# Fitting a helical minibinder to a BACON domain

A surface of strands and loops posed an awkward chemical problem for a helical binder. Hydrophobic side chains lay among charged groups and exposed backbone, so covering the greasy parts risked taking water from polar atoms without offering a replacement partner.

The target was a BACON domain-containing protein from Hymenobacteraceae, possibly a single domain of it: MRKILPLLALVTFVLFSACEDDPEEHQVRYEFTSDKADQYRMDYAITSNSESTETVNGTTWSKTVSIPDEEGVGNPTIAAVTVYPPATWVNTPTSAKIKLTIYVDGAVATSRDATLTGSDFNLGIRELASF

The starting binder had 83 residues: QSAKELLKEYKKLKKSGADVKESIRVLLQILRELKKKKEDDDDEDDEDKEIKKEVLEIIRDMPPEDYLLLMQMIKEDKKEQQQ

Predicted structure:
């Protein structure tokens, strides 16, 4: 019985280590900051092929989602976030300095500084990471 | 075929005015080759990092309709691999 316990503990440790090397889901956090309080629209990926939308009223926004790894050999997993200015900026000189950041599993995957203007109303400003 | 060779292929397709779906397929293949190489070697060299950055910037700047098509193609690839 004593000799079986050391072997079982070794096998258990190896199995737990293998399971943790390639998680099936990733914790993704999107962050948005602006130097101008306004009503922004955020589109953000909840999987590699679907998005959700939220309205921001203020200067900051964040959202944490679990994005599943894409099934299949080598398929990319993609996280993306897009910010749109309110319609009231269109045809005005209004602008804001913004930052979009994507964290994957607690580490910064990418960060983008930009100037958001009314000309971004249709396409927005996007940032994305692949993992 | 290497990620560098695929990126050259993408640029040729874009210059010739090839179908958007085919261009997106090549971009996705670059990302697949880079991910596979990282998983096999557990390392990315500087050239691979620069190629990945260029590809992600291309995808980042896509019009919404092309980006939506890219997402649909990922979904289709997943379905085919499950068969």
């Amino acid at each position: 019985m004593r000799k079986i316990l050391p072997l079982l503990a070794l096998v258990t440790f190896v199995l737990f280590s293998a399971c943790e090397d390639d998680p099936e889901e990733h914790q993704v956090r999107y962050e948005f900051t602006s130097d101008k309080a306004d009503q922004y629209r955020m589109d953000y990926a909840i999987t590699s092929n679907s998005e959700s939308t939220e309205t921001v009223n203020g200067t900051t926004w964040s959202k944490t989602v679990s994005i599943p790894d894409e099934e299949g050999v080598g398929n990319p997993t993609i996280a993306a976030v897009t910010v749109y200015p309110p319609a009231t900026w269109v045809n005005t000189p209004t602008s804001a300095k913004i930052k979009l950041t994507i964290y994957v599993d607690g580490a910064v995957a990418t960060s983008r500084d930009a100037t958001l203007t009314g000309s971004d109303f249709n396409l927005g400003i996007r940032e994305l990471a692949s993992f | 075929q290497s990620a560098k060779e695929l990126l050259k292929e993408y640029k040729k397709l874009k210059k010739s005015g090839a179908d958007v779906k085919e261009s997106i397929r090549v971009l996705l293949q670059i990302l697949r080759e880079l991910k596979k190489k990282k998983e096999d070697d557990d390392d990315e060299d500087d050239e691979d990092k620069e190629i990945k950055k260029e590809v992600l910037e291309i995808i980042r700047d896509m019009p919404p309709e092309d980006y939506l098509l890219l997402m649909q193609m990922i979904k289709e690839d997943k379905k085919e691999q499950q068969q």

Every structure and binding effect here was computed by a prediction model, and none was measured. Each mutant was built from and compared with the reference, meaning the best design up to that point. Mutations were always in the binder, and residues of the other chain are marked as the target's.

## The rim near target L123, S130 and N75

Changing P to M at position 64 left predicted binding unchanged. At the start of helix 4, proline had rested against target L123, whereas methionine only grazed target Y84, L123 and R126. Binder Y67 picked up a hydrogen bond to target E51, but the starting design remained the reference.

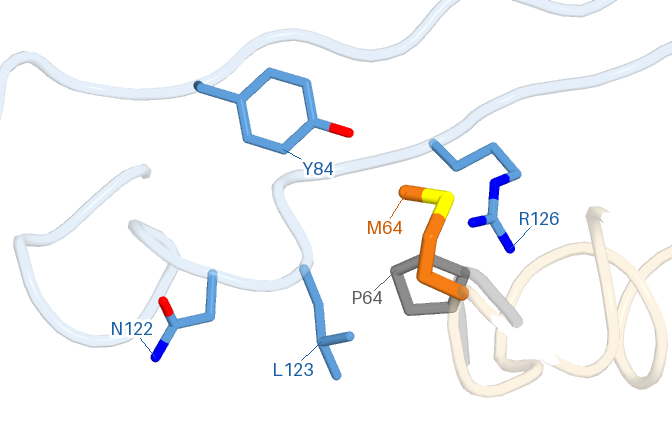
P to M at position 64 near target Y84, L123 and R126, with the old side chain gray, the new one orange and target residues blue. Each close-up shows one of several predicted models, with close polar atoms joined by dashes; the text goes by what most predictions agree on, which may be fewer bonds.

K to H at position 52, in helix 3, was predicted to be harmless and was not kept. Lysine had lain against target S130 and hydrogen bonded to its backbone, while histidine hardly reached it. That bond apparently contributed little, perhaps because water could replace it.

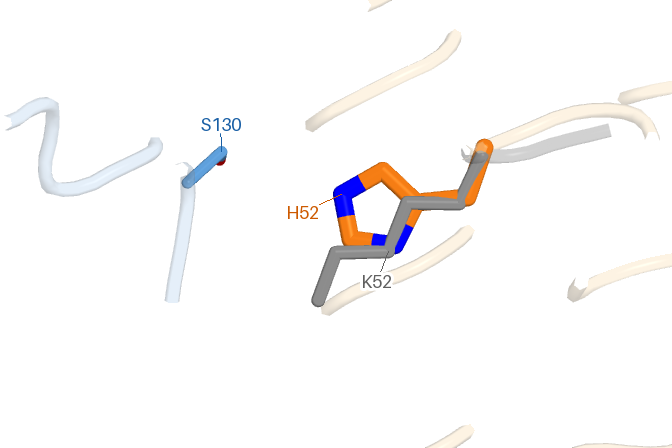
K to H at position 52, beside target S130.

With Q to D at position 81, near the end of helix 4, computed binding held steady. Glutamine's hydrogen bond to target N75 disappeared, and the shorter aspartate just brushed target E71, with no evident penalty for the like charge.

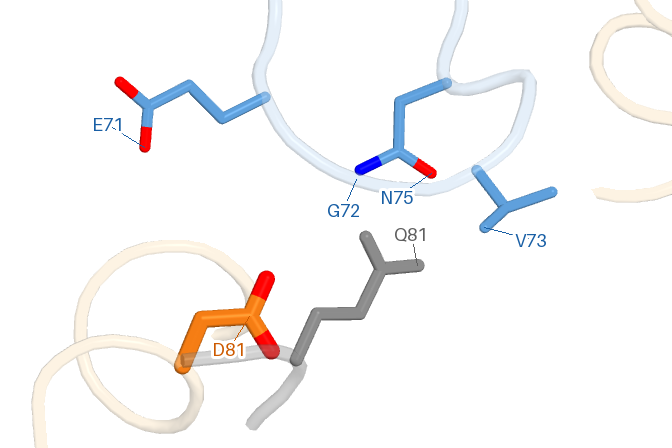
Q to D at position 81, with target E71, G72, V73 and N75.

Q to M at position 81 also ranked level with the reference. Methionine traded the same hydrogen bond for contact with target E71 and G72. Since amide, acid and hydrophobic side chains fared alike, this position seemed undemanding, and glutamine stayed.

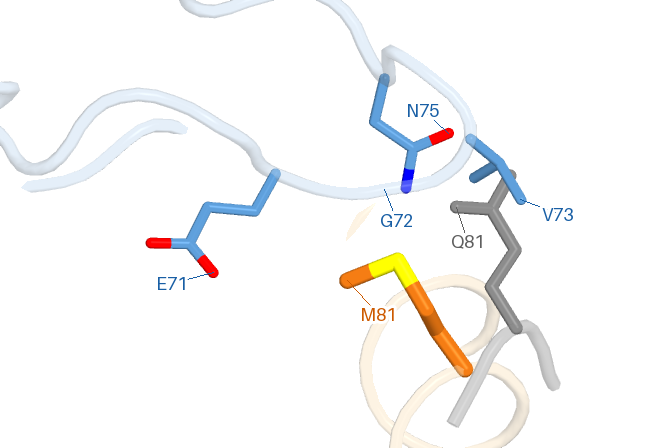
Q to M at position 81, with target E71, G72, V73 and N75.

## Helices 2 and 3 along the target's loop and last strand

A mutant combining K to S at position 35, K to A at 36, K to Q at 52 and R to W at 60 ranked far lower and was dropped. The model could not place it reliably, so only the old contacts were informative. In helix 2, K35 had touched target G74 and bonded to the backbone of target N75, while K36 skimmed target V73. In helix 3, K52 had held target S130, and R60 had spread across target R112, R126, E127 and L128. Disturbing both helices may have been too much, but no single mutation could be blamed.

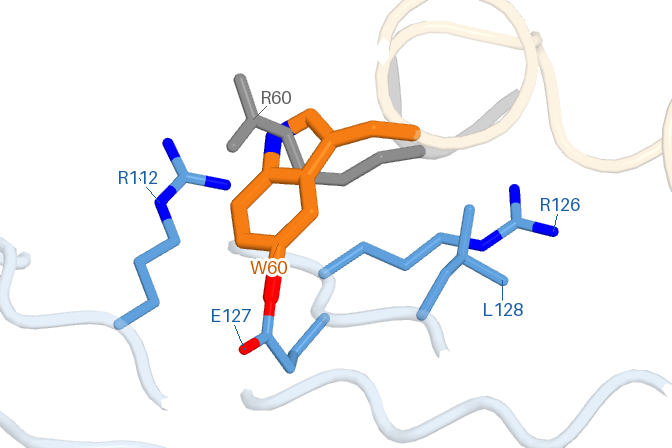
R to W at position 60, with target R112, R126, E127 and L128.

For K to R at position 52, L to Y at 56, I to V at 59 and D to M at 61, computed binding went down sharply. R52 lost its hold on target S130, and M61 gave up aspartate's faint contact with target R112. Y56 still covered target L128 and S130, adding a bond to the latter's backbone, and V59 still met target L128. Binder R60 gained a salt bridge to target E127 but lost packing against that residue and target R126. Bulk at 56 together with trimming at 59 may have shifted the helix, and the set was discarded despite its new polar bonds.

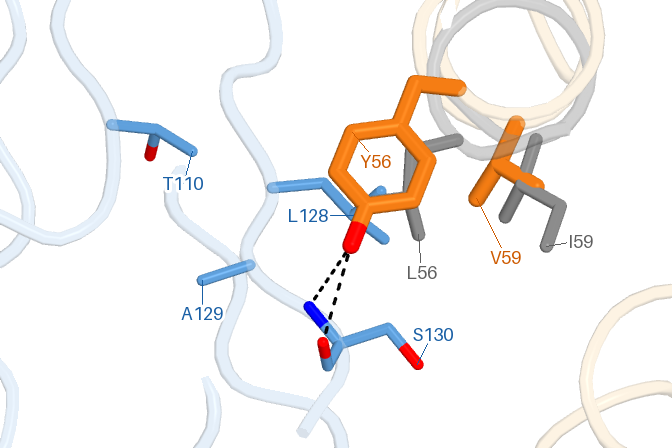
L to Y at position 56 and I to V at 59, with target L128, A129 and S130.

## The helix 4 face and the scaffold behind it

Y to F at position 67 improved predicted binding and became the reference. Tyrosine had leaned on target R126 alone, whereas phenylalanine also reached target E51, A80 and L128, although binder R60 lost touch with target L128. Without a hydroxyl needing water or a partner, the ring probably settled more easily among the hydrophobic residues and the carbon stems of the charged ones.

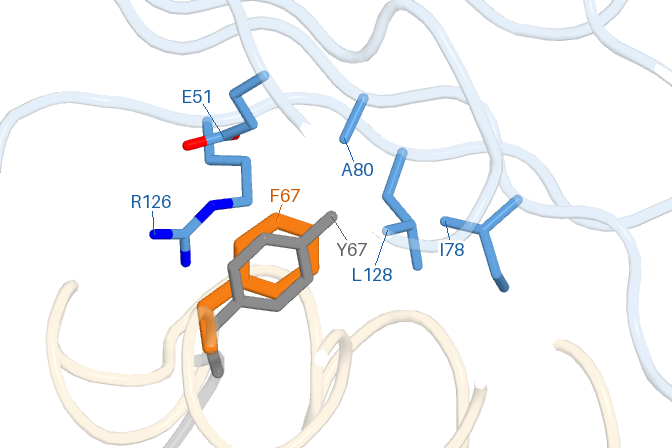
Y to F at position 67, with target E51, A80, R126 and L128.

Next came E to A at position 22, L to K at 68, M to L at 71 and I to H at 74, and computed binding went up. Position 22 stayed away from the target, and K68, unlike leucine, grazed target E51. Methionine 71 had lain along target N49, S50 and E51. Leucine kept N49 and E51, added target I78 and made a backbone hydrogen bond to N49. Isoleucine 74 had scarcely met target S48 and I78, while histidine sat against target P76 and I78 and bonded to the P76 backbone.

Binder K35 also gained target P76 and F131, as binder L31 left P76. The closer fit around I78 was a plausible cause, though this mutant could not apportion credit. All four mutations were carried forward.

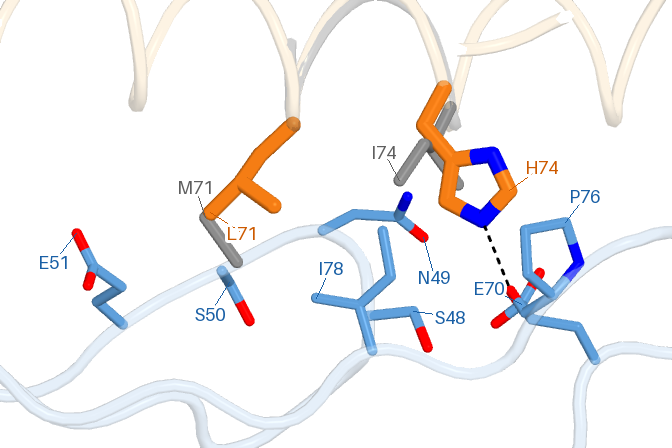
M to L at position 71 and I to H at 74, with target N49, E51, P76 and I78.

S to A at position 16 made no difference to predicted binding and was left out. Neither side chain made lasting contact with the target from helix 1.

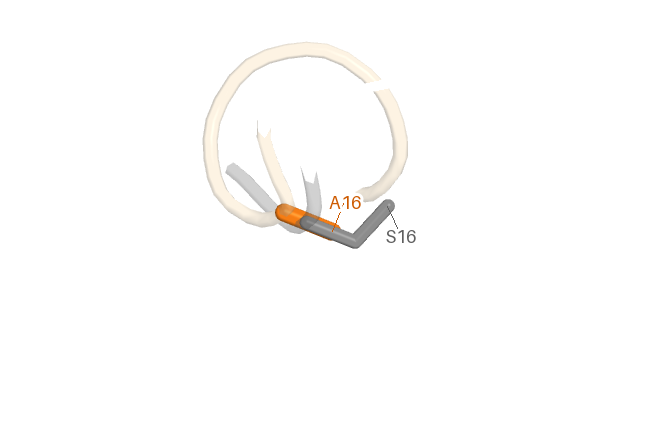
S to A at position 16, with no target residue close enough to draw.

When H became V at position 74, predicted binding was reduced. Valine touched target E70 but lost histidine's packing on target P76 and I78 and its backbone hydrogen bond. Binder K35 and E39 also lost contacts with the target loop, and gains elsewhere did not compensate. Like the original isoleucine, valine was branched and unable to hydrogen bond through its side chain, which suggested that this spot preferred a flat, polar ring. Histidine stayed.

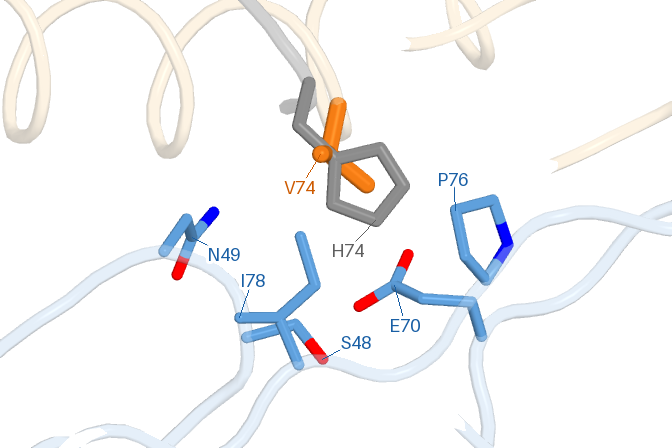
H to V at position 74, with target E70, P76 and I78.

## Around target S130, I78 and the G74 loop

K to F at position 52 ranked alongside the reference and was not adopted. The ring lay against target S130 without lysine's hydrogen bond, and binder L56 lost contact with that serine. As with histidine, the lysine appeared dispensable.

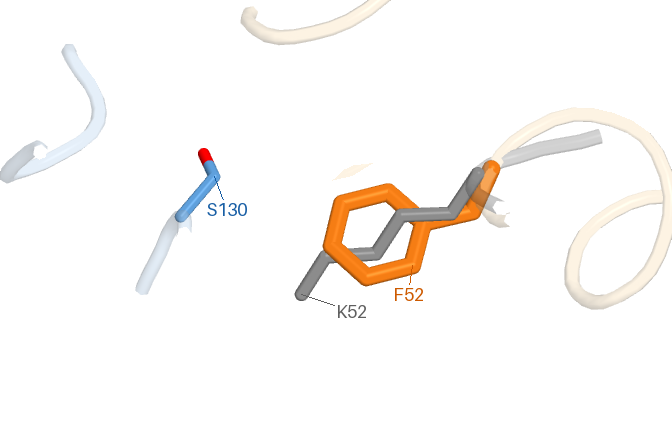
K to F at position 52, beside target S130.

Replacing V with T at position 26 was predicted to be harmless, and the reference stood. Neither of these similarly shaped side chains engaged the target from helix 2.

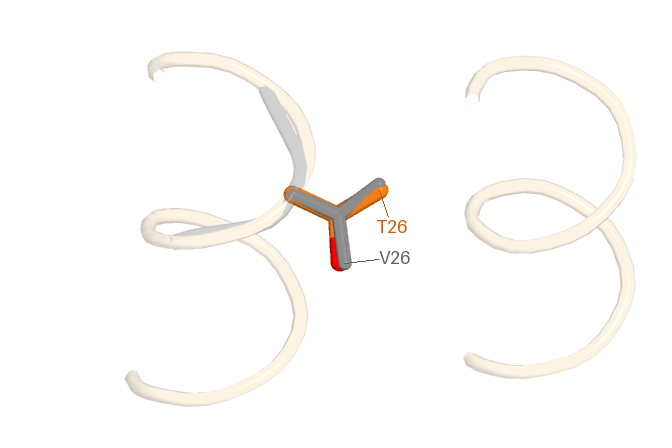
V to T at position 26, with no target residue close enough to draw.

L to H at position 71 was predicted to be harmful, so leucine remained. Histidine still touched target N49 and E51 but lost target I78 and the backbone bond to N49. Binder P63 and P64 also slipped off target L123 and Y84, respectively. Of the three residues tried at 71, only leucine reached I78, so its branched hydrophobic tip probably fitted best.

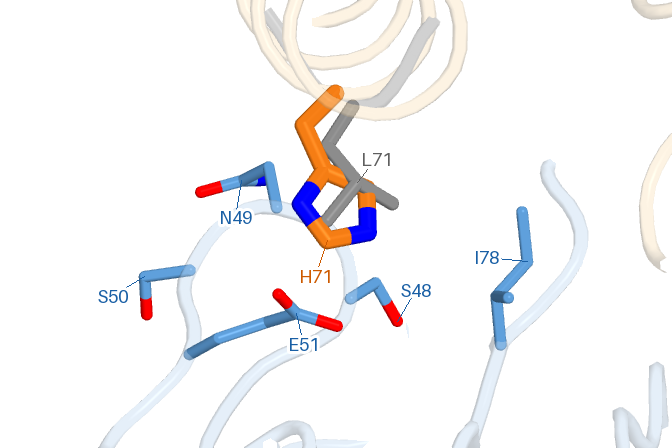
L to H at position 71, with target N49, E51 and I78.

Predicted binding fell steeply with K to L at position 35, K to L at 52, P to Y at 63 and K to R at 78, and the mutant was rejected. No trustworthy binding arrangement emerged. In the reference, K35 had bonded to the backbones of target N75 and F131, K52 had met target S130, P63 had touched target L123, and K78 had formed a salt bridge with target E70. Leucine could not supply K35's hydrogen bonds, making that mutation a suspect, but it was never tested alone.

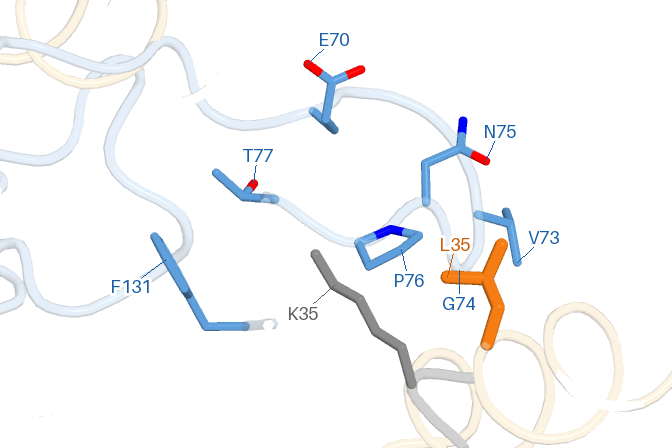
K to L at position 35, laid onto the earlier design's pose, with target G74, N75, P76 and F131.

After E to Q at position 39, in helix 2, computed binding was unchanged and glutamate was retained. Both side chains hydrogen bonded to the backbone of target G74, so the charge seemed unnecessary.

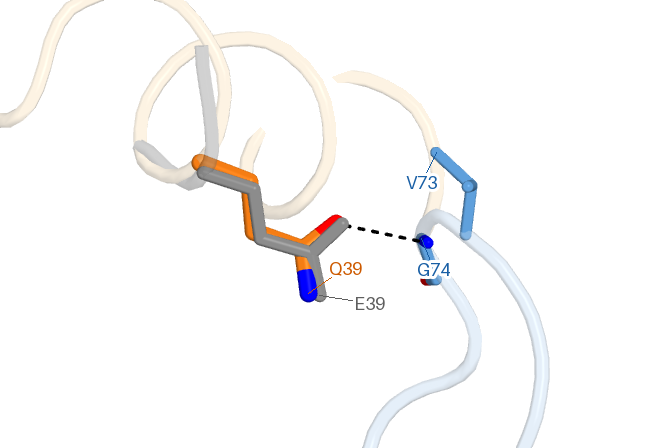
E to Q at position 39, with target V73 and G74.

## The patch at target A80 and L128, and the wider binder surface

F to H at position 67 ranked lower and was not kept. Histidine still touched target R126 and hydrogen bonded to target E51, but it gave up packing on E51 and target A80, while binder L71 lost target I78. With tyrosine also trailing phenylalanine, nonpolar coverage appeared to be worth more here than a polar bond.

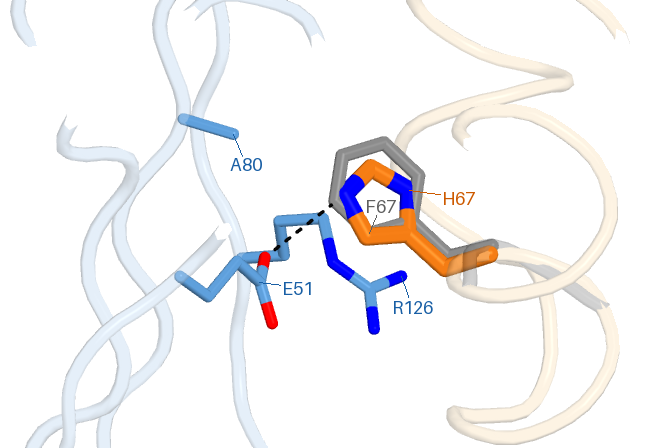
F to H at position 67, with target E51, A80 and R126.

Together, E to Y at position 39, L to N at 56, K to R at 75 and Q to K at 81 greatly reduced predicted binding and were discarded. Y39 lost the bond to target G74. N56 still touched target L128 but exchanged packing on target S130 for a hydrogen bond. R75 kept lysine's contact with target N49, and K81 kept the bond to target N75 while losing one to target V73. Binder K35 gained a salt bridge to target D69, but L71 lost its backbone bond to target N49. A polar amide against L128 may have been costly, though the cause was not isolated.

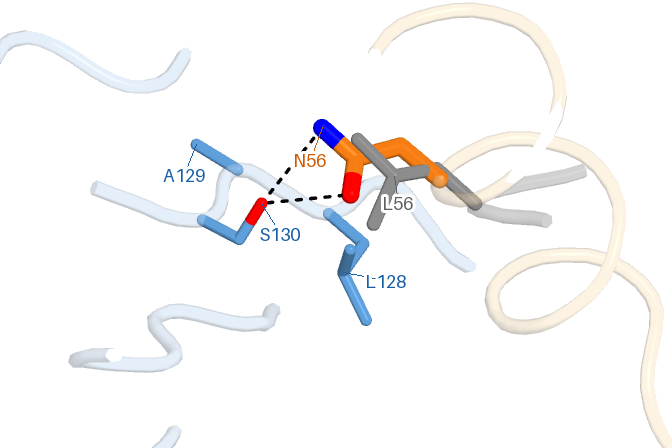
L to N at position 56, with target L128, A129 and S130.

L to F at position 7, S to A at 16, I to V at 30 and E to F at 44 left predicted binding where it was. None of these positions held the target before or after. Binder R32 gained a hydrogen bond to target N75, but the reference stood.

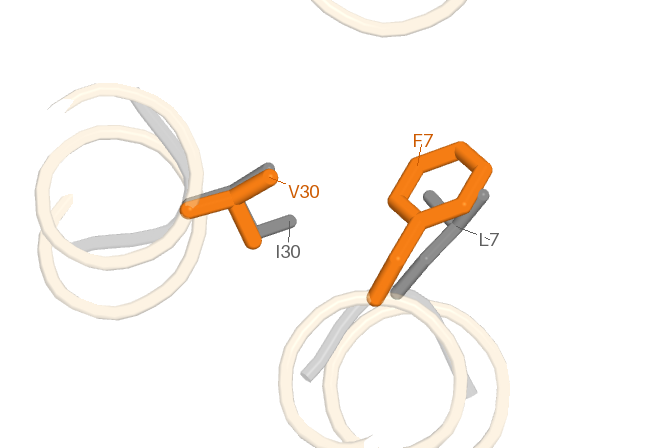
L to F at position 7 and I to V at 30, with no target residue close enough to draw.

## What the target asked of a binder

The best design carried A22, F67, K68, L71 and H74, and it ranked far higher than the start, with a confidently predicted interface: QSAKELLKEYKKLKKSGADVKASIRVLLQILRELKKKKEDDDDEDDEDKEIKKEVLEIIRDMPPEDFKLLLQMHKEDKKEQQQ

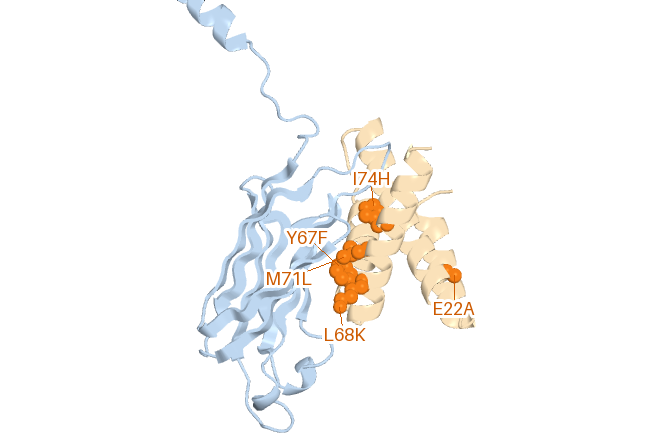
The final complex, with the target pale blue, the binder pale orange and side chains that differ from the start as orange spheres.

The predictions most clearly favored three residues on binder helix 4: a nonpolar aromatic ring at 67 over target E51, A80 and R126, leucine at 71 reaching target I78, and histidine at 74 bonding to the backbone of target P76. Polar rings at 67 or 71 and valine at 74 were choices to avoid.

They also favored keeping hydrophobic L56 and I59 on target L128, R60 along the same strand, and K35 within bonding reach of the target backbone, although that evidence came only from combined mutations. Binder positions 52, 64 and 81 tolerated the single mutations tried, and 39 accepted an acid or an amide. Extra hydrogen bonds or salt bridges did not improve predicted binding when close packing was lost along the way.